Side-chain substitutions in a minibinder against a restriction endonuclease

The target was a restriction endonuclease from Paenisporosarcina antarctica, or possibly one domain of it.

Target sequence: MSGIEFEYYLKEFFQKRDYMVELTALSGDQGVDLILIKHNRRIAVQVKRYSQDSKLGNKAIQEVYTGMPYYDCTEAYVITTTEFTNQAVTLASKVGVKLIGRNKLQLLVSTGEIRELDLHL

The starting design was an 83-residue minibinder: SEFKERLKSLRRFFLRLLREFRERRRRRRRRSREDRKELYRVYRSAFNRVFEIFDDFVDDDEEVDVFADVMIALYRAFKKALS

The two are predicted to dock like this:
Amino acid sequence: MSGIEFEYYLKEFFQKRDYMVELTALSGDQGVDLILIKHNRRIAVQVKRYSQDSKLGNKAIQEVYTGMPYYDCTEAYVITTTEFTNQAVTLASKVGVKLIGRNKLQLLVSTGEIRELDLHL
Amino acid sequence: SEFKERLKSLRRFFLRLLREFRERRRRRRRRSREDRKELYRVYRSAFNRVFEIFDDFVDDDEEVDVFADVMIALYRAFKKALS
């Protein structure tokens, strides 16, 4: 599944759960791939499929955080098929970026339940 | 450390640029699409420069705190410049 196909899968996943979903430019110009909208919340989401064999570092956190105000979002997530470095987890916690790594993503797609996974979406 | 001081210097420099932009924009009495694009370029450039310093790599909690503080300060200054 390509990165574009993964973005469309996630779009449909959230649309089925009453989110309005906007896809940004395919280039990911501003570090945000999806915008989730529900209850007047605008949530910036960066999607990382097939990061290298290494974990995602601080760059991913910085990118979505930087793009957040460009799209008038007040919340930000990074969703990935891989894992985050400890440093990225710490940075995300300090700036308020939420993380969905491989394990949470697998649970999310297999159960389809956002609330029971405590994702605060 | 040397990295912390560089980050603090960049923070001061970019916060000054964003404040000056806000003041110029308020004097014009009109907000244009070009002004928003310019402001965002300055803001994005600030984050890229900050990341370049951090990518020279620091692995302690205090340095992550400084990096986070710089990110938050730049975000707040950008939001003020837009208002």
């Amino acid at each position: 599944m390509s990165g574009i196909e993964f973005e469309y899968y996630l779009k449909e996943f959230f649309q089925k759960r009453d989110y309005m979903v906007e896809l940004t430019a395919l280039s990911g110009d501003q570090g945000v791939d999806l915008i989730l909208i529900k209850h007047n919340r605008r949530i910036a989401v960066q999607v990382k499929r097939y990061s290298q064999d290494s974990k995602l570092g601080n760059k991913a956190i910085q990118e979505v955080y930087t793009g957040m105000p460009y799209y008038d979002c007040t919340e930000a997530y990074v969703i990935t098929t891989t894992e985050f470095t400890n440093q990225a987890v710490t940075l995300a916690s300090k700036v308020g970026v939420k993380l969905i790594g491989r394990n949470k993503l697998q649970l999310l797609v297999s159960t389809g339940e956002i609330r029971e996974l405590d994702l605060h979406l | 450390s040397e990295f912390k001081e560089r980050l603090k210097s960049l923070r001061r420099f970019f916060l000054r640029l964003l404040r000056e932009f806000r003041e110029r924009r308020r004097r014009r009495r009109r907000r244009s699409r070009e002004d928003r694009k310019e402001l965002y370029r300055v803001y994005r450039s600030a984050f890229n420069r900050v990341f370049e310093i951090f990518d020279d790599f620091v692995d302690d909690d205090e340095e992550v705190d400084v990096f986070a503080d710089v990110m938050i300060a730049l975000y707040r200054a950008f939001k003020k410049a837009l208002s």

The site consisted mainly of helical target residues from N58 to Y70 and from Q87 to V95, bordered by loop residues D29, Q30 and D72. The binder faced it with helix 2, helix 3 and the loop between them. All structures and changes in binding described here were computed, and none was measured. Each candidate was built on the best design so far and compared with it, and every substitution refers to the binder.

Candidate 1. Y40→F in helix 2 and M71→V in helix 3 lowered predicted affinity. Y40 had hydrogen-bonded to target Q30 and rested against Y70, while M71 had reached target Q62, Y65, L91 and V95. Phenylalanine lacks the hydroxyl and valine is shorter than methionine, so either could have cost contact, but the candidate had no reliable pose to show which.

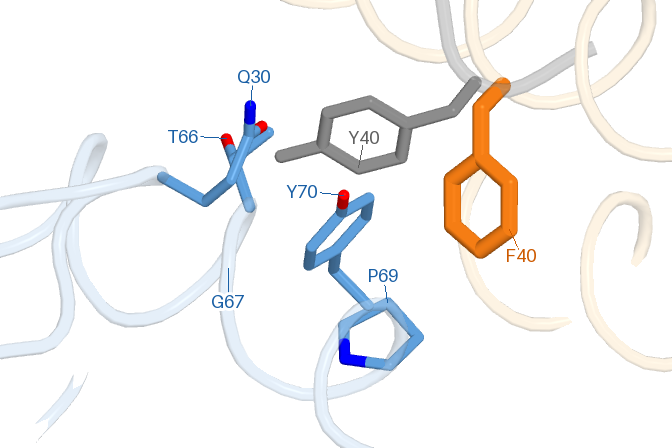
Y40→F near target Q30, T66 and Y70, with the old side chain gray, the new one orange and target residues blue. Throughout, dashed lines are the polar contacts of just the one model drawn; a bond that most other predictions lack is treated as absent in the text.

Candidate 2. With Y43→R and F51→M, both in helix 2, the modelled interaction became much weaker. Y43 had lain against target T66 and P69, and F51 against N58, K59 and Q62. The new arrangement was uncertain, though a charged arginine may have been a poor replacement for a ring on an uncharged patch.

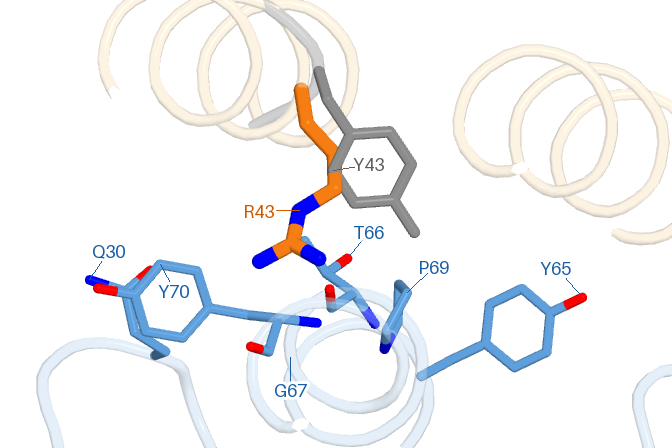
Y43→R, overlaid on the earlier design's pose, with target Y65, T66, P69 and Y70.

Candidate 3. F47→K in helix 2 came with F78→Y in helix 3, and predicted affinity fell sharply. F47 had covered target Q62, Y65 and T66, and F78 had touched P69. No dependable complex emerged. Burying a lysine without an acidic partner is costly and could explain the fall, although the added hydroxyl at 78 may also have mattered.

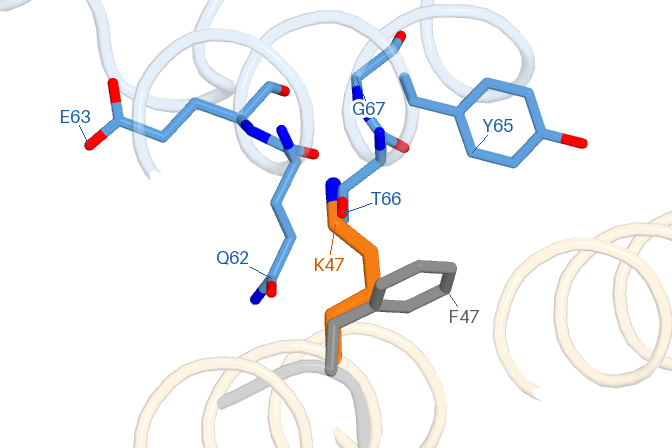
F47→K, overlaid on the earlier design's pose, with target Q62, Y65 and T66.

Candidate 4. R44→K in helix 2 and I72→H in helix 3 weakened the modelled interaction. R44 had only grazed target D29, Q30 and T66, whereas I72 had made a hydrophobic contact with V95. Placing a polar ring against that valine seemed the likelier cause, but the binder could not be positioned with confidence.

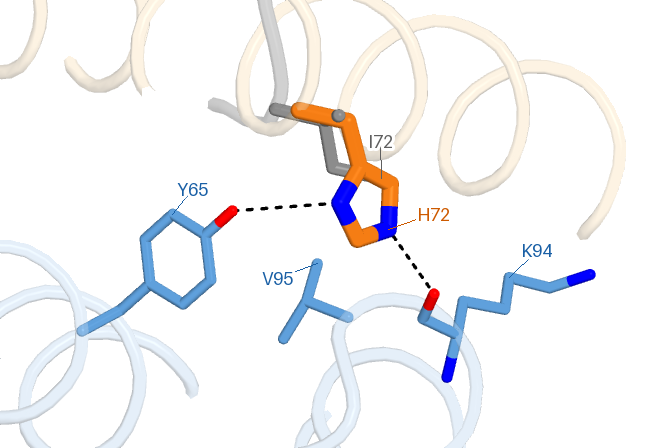
I72→H beside target Y65, K94 and V95.

Candidate 5. The helix 3 pair A68→I and K79→I produced a large drop in predicted affinity. A68 had sat against target K94, and K79 had hardly reached P69. Where an alanine already touches the target, a branched side chain may not fit. Without a trustworthy pose, such crowding remained an inference.

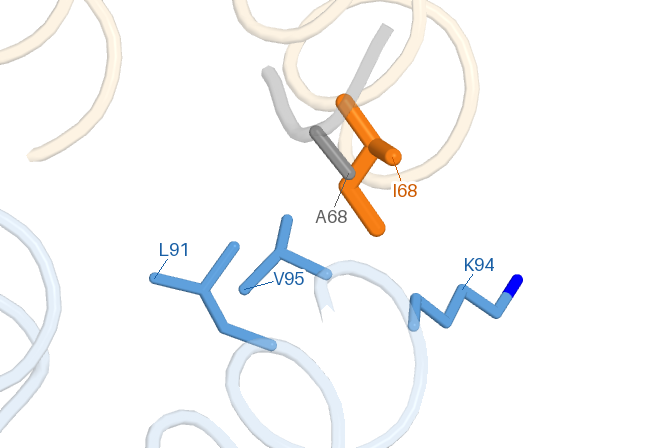
A68→I beside target L91, K94 and V95.

Candidate 6. Y40→W in helix 2 and K79→W in helix 3 left predicted affinity about level. W40 still lay against target Q30 and Y70 but lost the hydrogen bond to Q30, and binder R36 lost its bond to the Y70 backbone. W79 made fuller contact with target P69, so added packing may have offset the polar losses.

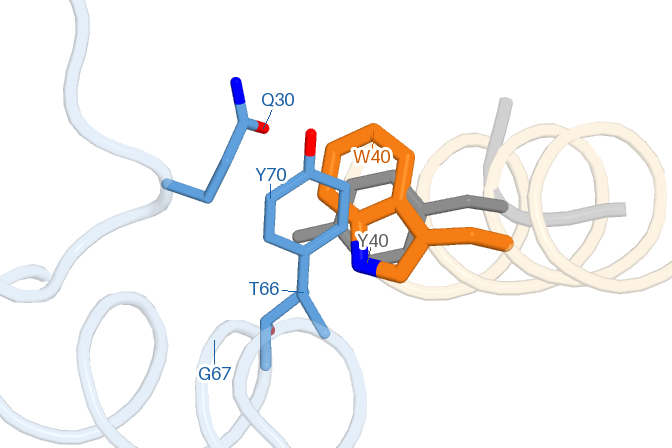
Y40→W among target Q30, T66, G67 and Y70.

Candidate 7. After Y43→N and F57→Q in helix 2, the modelled interaction was far weaker. Asparagine could hardly cover target T66 and P69 as the tyrosine ring had. F57 had no consistent contact with the target, though it may have supported the binder's own fold. The prediction gave no clear placement to help separate these possibilities.

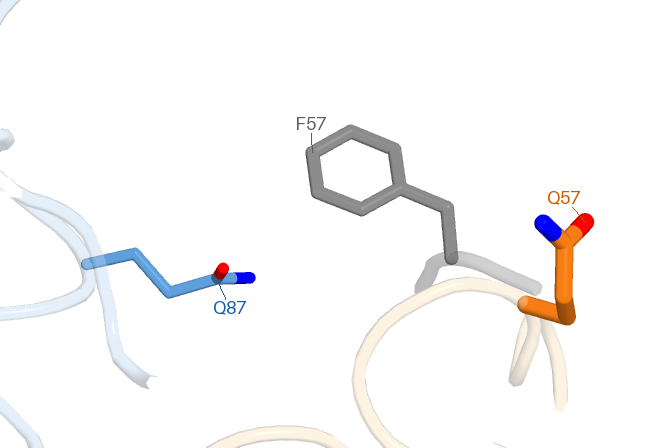
F57→Q, overlaid on the earlier design's pose, with target Q87.

Candidate 8. Predicted affinity fell steeply with R36→Y in helix 2 and I72→F in helix 3. R36 had formed a salt bridge with target D72 and a hydrogen bond to the Y70 backbone. Tyrosine cannot supply that charge, and phenylalanine may have been too bulky beside target V95. Neither explanation could be checked against a reliable structure.

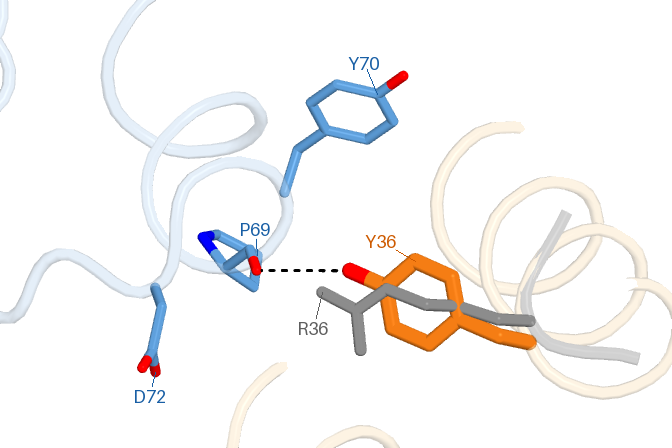
R36→Y near target P69, Y70 and D72.

Candidate 9. With F47→M and F51→N, both in helix 2, the modelled interaction became much stronger. M47 kept the packing on target Y65 and T66, without the backbone hydrogen bond that F47 had made to Q62. N51 touched Q62 but no longer N58 or K59. These reduced contacts did not explain the gain, though flexible methionine and small, polar asparagine may have let the helix settle more comfortably. Both were carried forward in what became the best design so far.

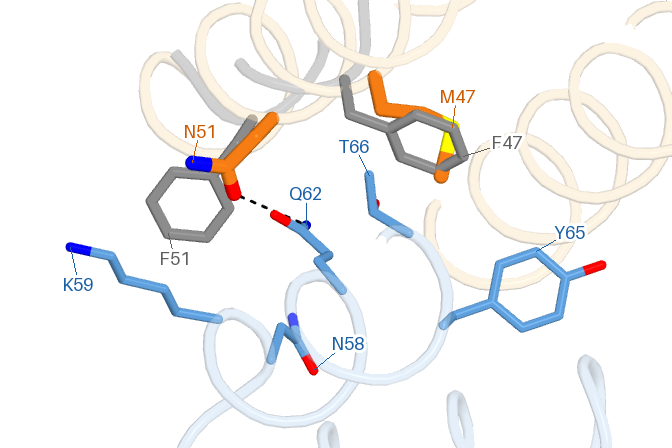
F47→M and F51→N facing target N58, K59, Q62, Y65 and T66.

Candidate 10. Y40→F in helix 2 and D59→G in the loop made little difference to predicted affinity. F40 rested on target T66 and Y70, giving up the tyrosine's hydrogen bonds to Q30 and the T66 backbone. Binder Y43 bonded to that backbone instead, and G59 used its own backbone to bond with target Q87. These new bonds may have compensated for the missing hydroxyl.

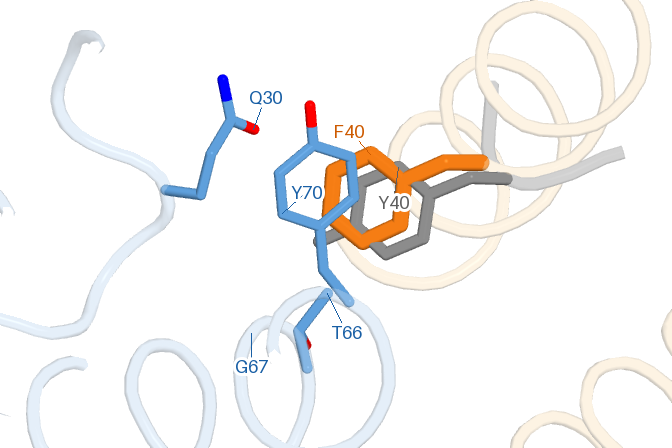
Y40→F among target Q30, T66, G67 and Y70.

Candidate 11. Combining M47→R in helix 2 with D60→F in the loop greatly reduced predicted affinity. M47 had packed against target Y65 and T66, while D60 had only brushed Q87. The pose was unresolved, but the result echoed candidate 3 and suggested that a positive charge at 47 was unwelcome.

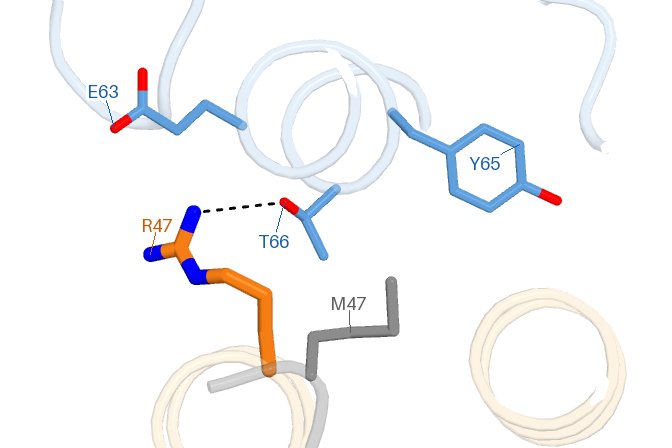
M47→R near target E63, Y65 and T66.

Candidate 12. R36→L in helix 2 and A68→M in helix 3 left the modelled interaction much weaker. Leucine could not reproduce the salt bridge to target D72 or the hydrogen bond to the P69 backbone, and methionine added bulk facing K94. No convincing pose was found. Both positions had appeared in earlier declines, so either could have been responsible.

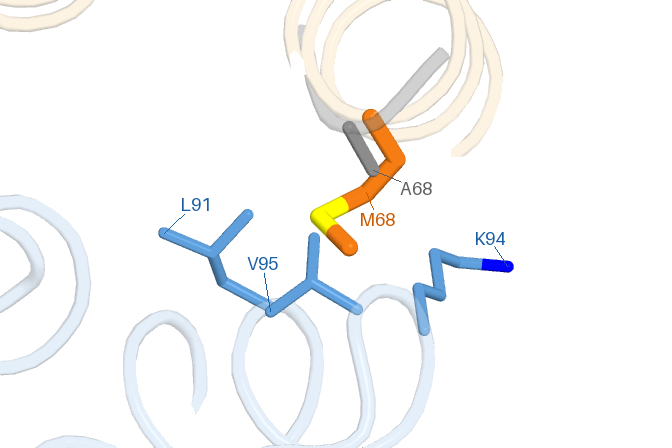
A68→M, overlaid on the earlier design's pose, with target L91, K94 and V95.

Candidate 13. Y40→V and M47→W in helix 2 brought a steep fall in predicted affinity. V40 kept contact with target Y70 but lost the hydrogen bonds to Q30 and T66, and W47 touched T66 without Y65. Further along, binder N51 and F54 lost contact with target Q62 and N58, respectively. The large tryptophan may have pushed the helix away while valine covered too little surface.

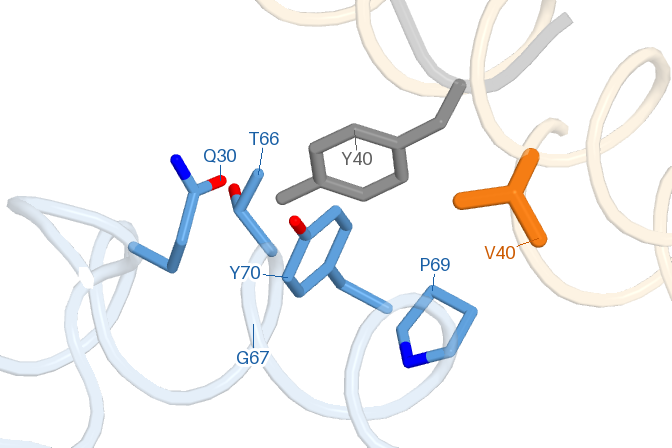
Y40→V among target Q30, T66, P69 and Y70.

Candidate 14. Predicted affinity was essentially unchanged by R36→K and R44→E in helix 2. K36 preserved the salt bridge to target D72 and hydrogen-bonded to the backbone of Y70 in place of P69. E44 leaned on target T66 as arginine had. Charge therefore appeared more important at 36, where it was retained, than at 44, where it was reversed.

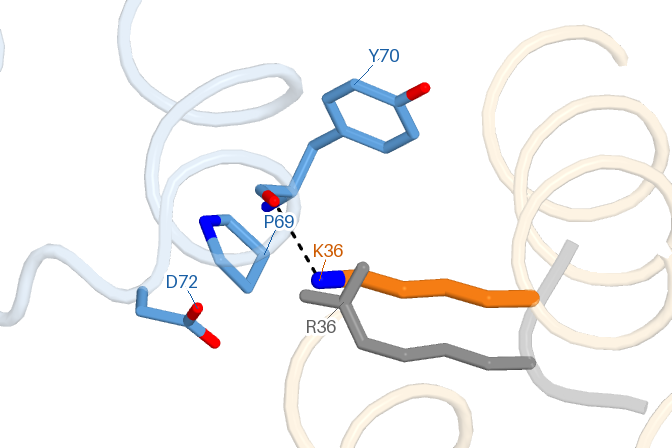
R36→K near target P69, Y70 and D72.

Candidate 15. With Y40→F and R44→K in helix 2, the modelled interaction held steady. F40 lost the tyrosine's hydrogen bonds but packed against target Q30 and Y70. K44 stayed on target T66 and added bonds to Q30 and the D29 backbone. Their tolerance here pointed toward M71→V and I72→H as the trouble in candidates 1 and 4, although the background had since changed.

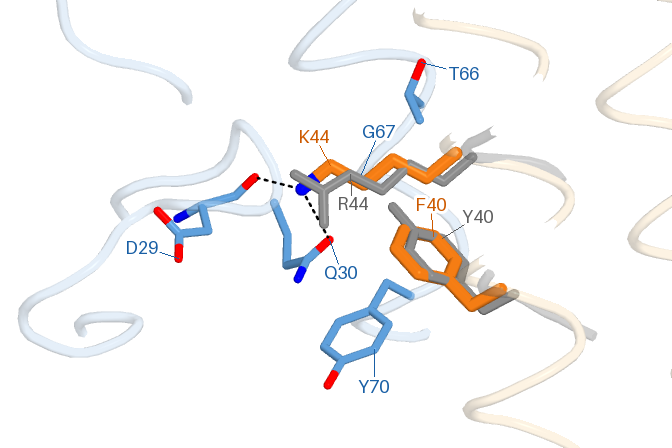
Y40→F and R44→K near target D29, Q30, T66 and Y70.

Candidate 16. N51→S in helix 2 and V64→F in helix 3 gave about the same predicted affinity. S51 hydrogen-bonded to target Q62, and F64 extended the valine's contact with T90 and L91 to Q87 and K94. However, binder F54 lost its packing on target N58, and binder D65 its packing on K94, which may have cancelled any benefit.

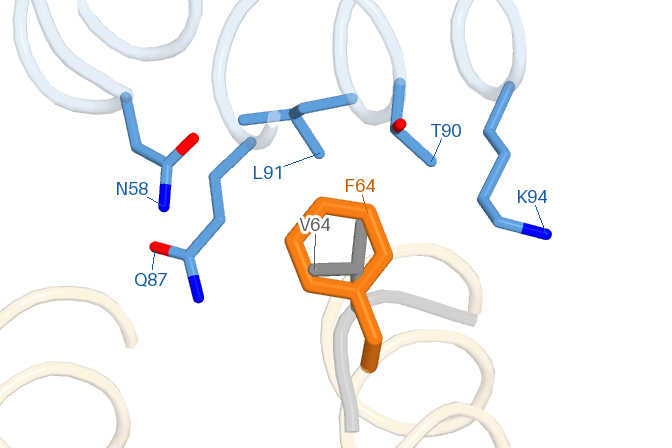
V64→F among target Q87, T90, L91 and K94.

Candidate 17. R44→S in helix 2 and M71→I in helix 3 scarcely moved predicted affinity. S44 almost lost touch with target T66, while I71 retained Q62, Y65 and V95 but not L91. Binder I72 gained contact with target Y65 as M47 lost it. Isoleucine apparently filled this hydrophobic patch adequately.

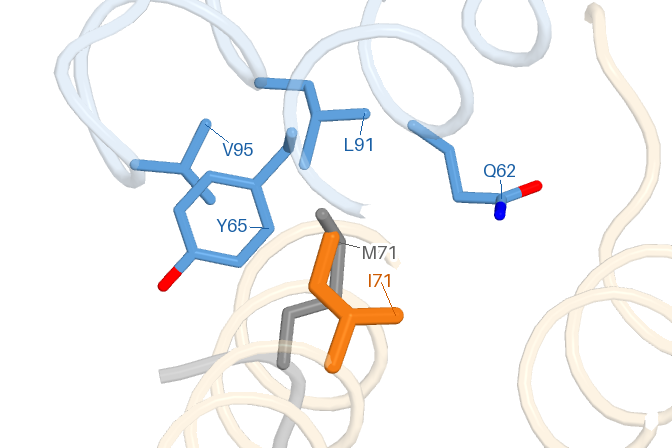
M71→I among target Q62, Y65, L91 and V95.

Candidate 18. With M71→F and Y75→Q, both in helix 3, predicted affinity rose. F71 packed on target Q62, Y65 and L91, though no longer on V95. Q75 gave up the tyrosine's contact with target M68, stayed against Y65 and P69, and hydrogen-bonded to both the side chain and backbone of Y65. A ring on the hydrophobic patch and an amide beside it plausibly suited Y65, but their contributions were not separated. Both substitutions were kept, making this the best design so far.

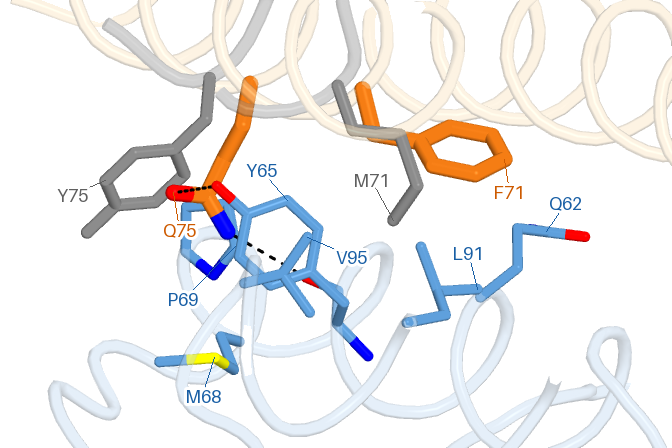
M71→F and Y75→Q around target Q62, Y65, P69 and L91.

Candidate 19. N51→Y in helix 2 and N at loop position 59 (D59→N) left the modelled interaction about as strong as before. Y51 reached beyond target Q62 to N58 and K59, bonding to the K59 backbone, while N59 remained marginal at Q87. Binder M47 lost contact with target Q62, and V64 with K94. A ring at 51 was thus tolerated, which cautioned against attributing the gain in candidate 9 simply to a smaller residue there.

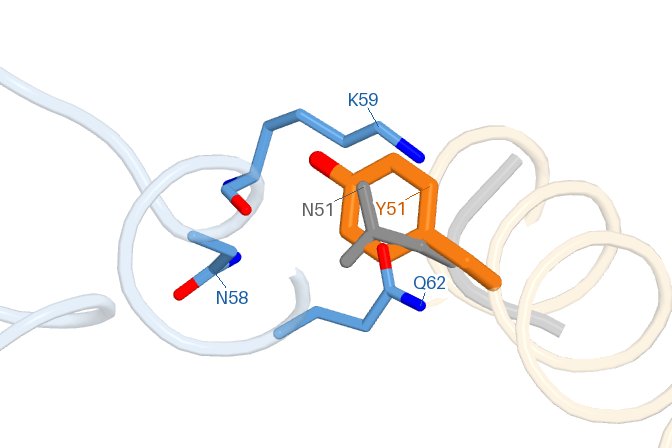
N51→Y facing target N58, K59 and Q62.

The best design overall was candidate 18, carrying F47→M, F51→N, M71→F and Y75→Q. Its predicted affinity was far above that of the starting design, and its interface was modelled with confidence.

Final sequence: SEFKERLKSLRRFFLRLLREFRERRRRRRRRSREDRKELYRVYRSAMNRVNEIFDDFVDDDEEVDVFADVFIALQRAFKKALS

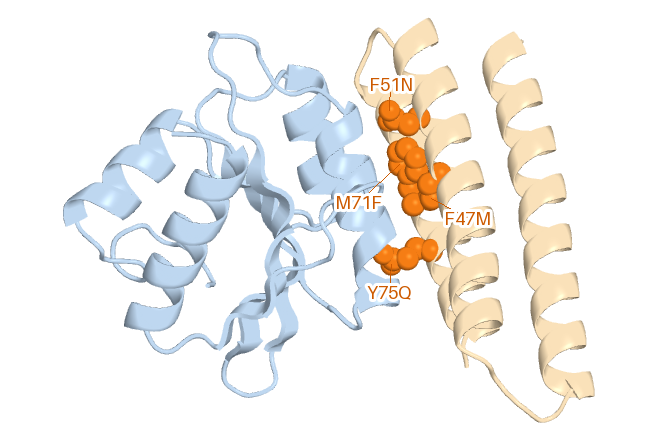
The whole final complex, with the target pale blue, the binder pale orange and side chains that differ from the start as orange spheres.

Because substitutions came in pairs, the preferences of individual positions remained inferences. On binder helix 2, the predictions favored a positive residue at 36 near target D72, an aromatic ring at 40 against Y70, and tyrosine at 43 over T66 and P69. They favored flexible, uncharged methionine at 47 against target Q62, Y65 and T66. Position 51 accepted asparagine, serine or tyrosine, and positions 44 and 59 were also permissive.

On helix 3, the predictions favored phenylalanine at 71 together with glutamine at 75, combining packing and hydrogen bonding around target Y65. Small A68 against target K94 and aliphatic I72 against V95 were best left in place. Binder V64 on target T90 and L91, the salt bridge from D65 to target K94, and F78 on target P69 supported this core.

The changes to avoid, each seen only in candidates with lower predicted affinity, were removing the charge at 36, replacing the ring at 40 or 43 with a non-aromatic residue, and putting lysine, arginine or tryptophan at 47. The same held for enlarging 68, shrinking 71 to valine, and placing a ring at 72.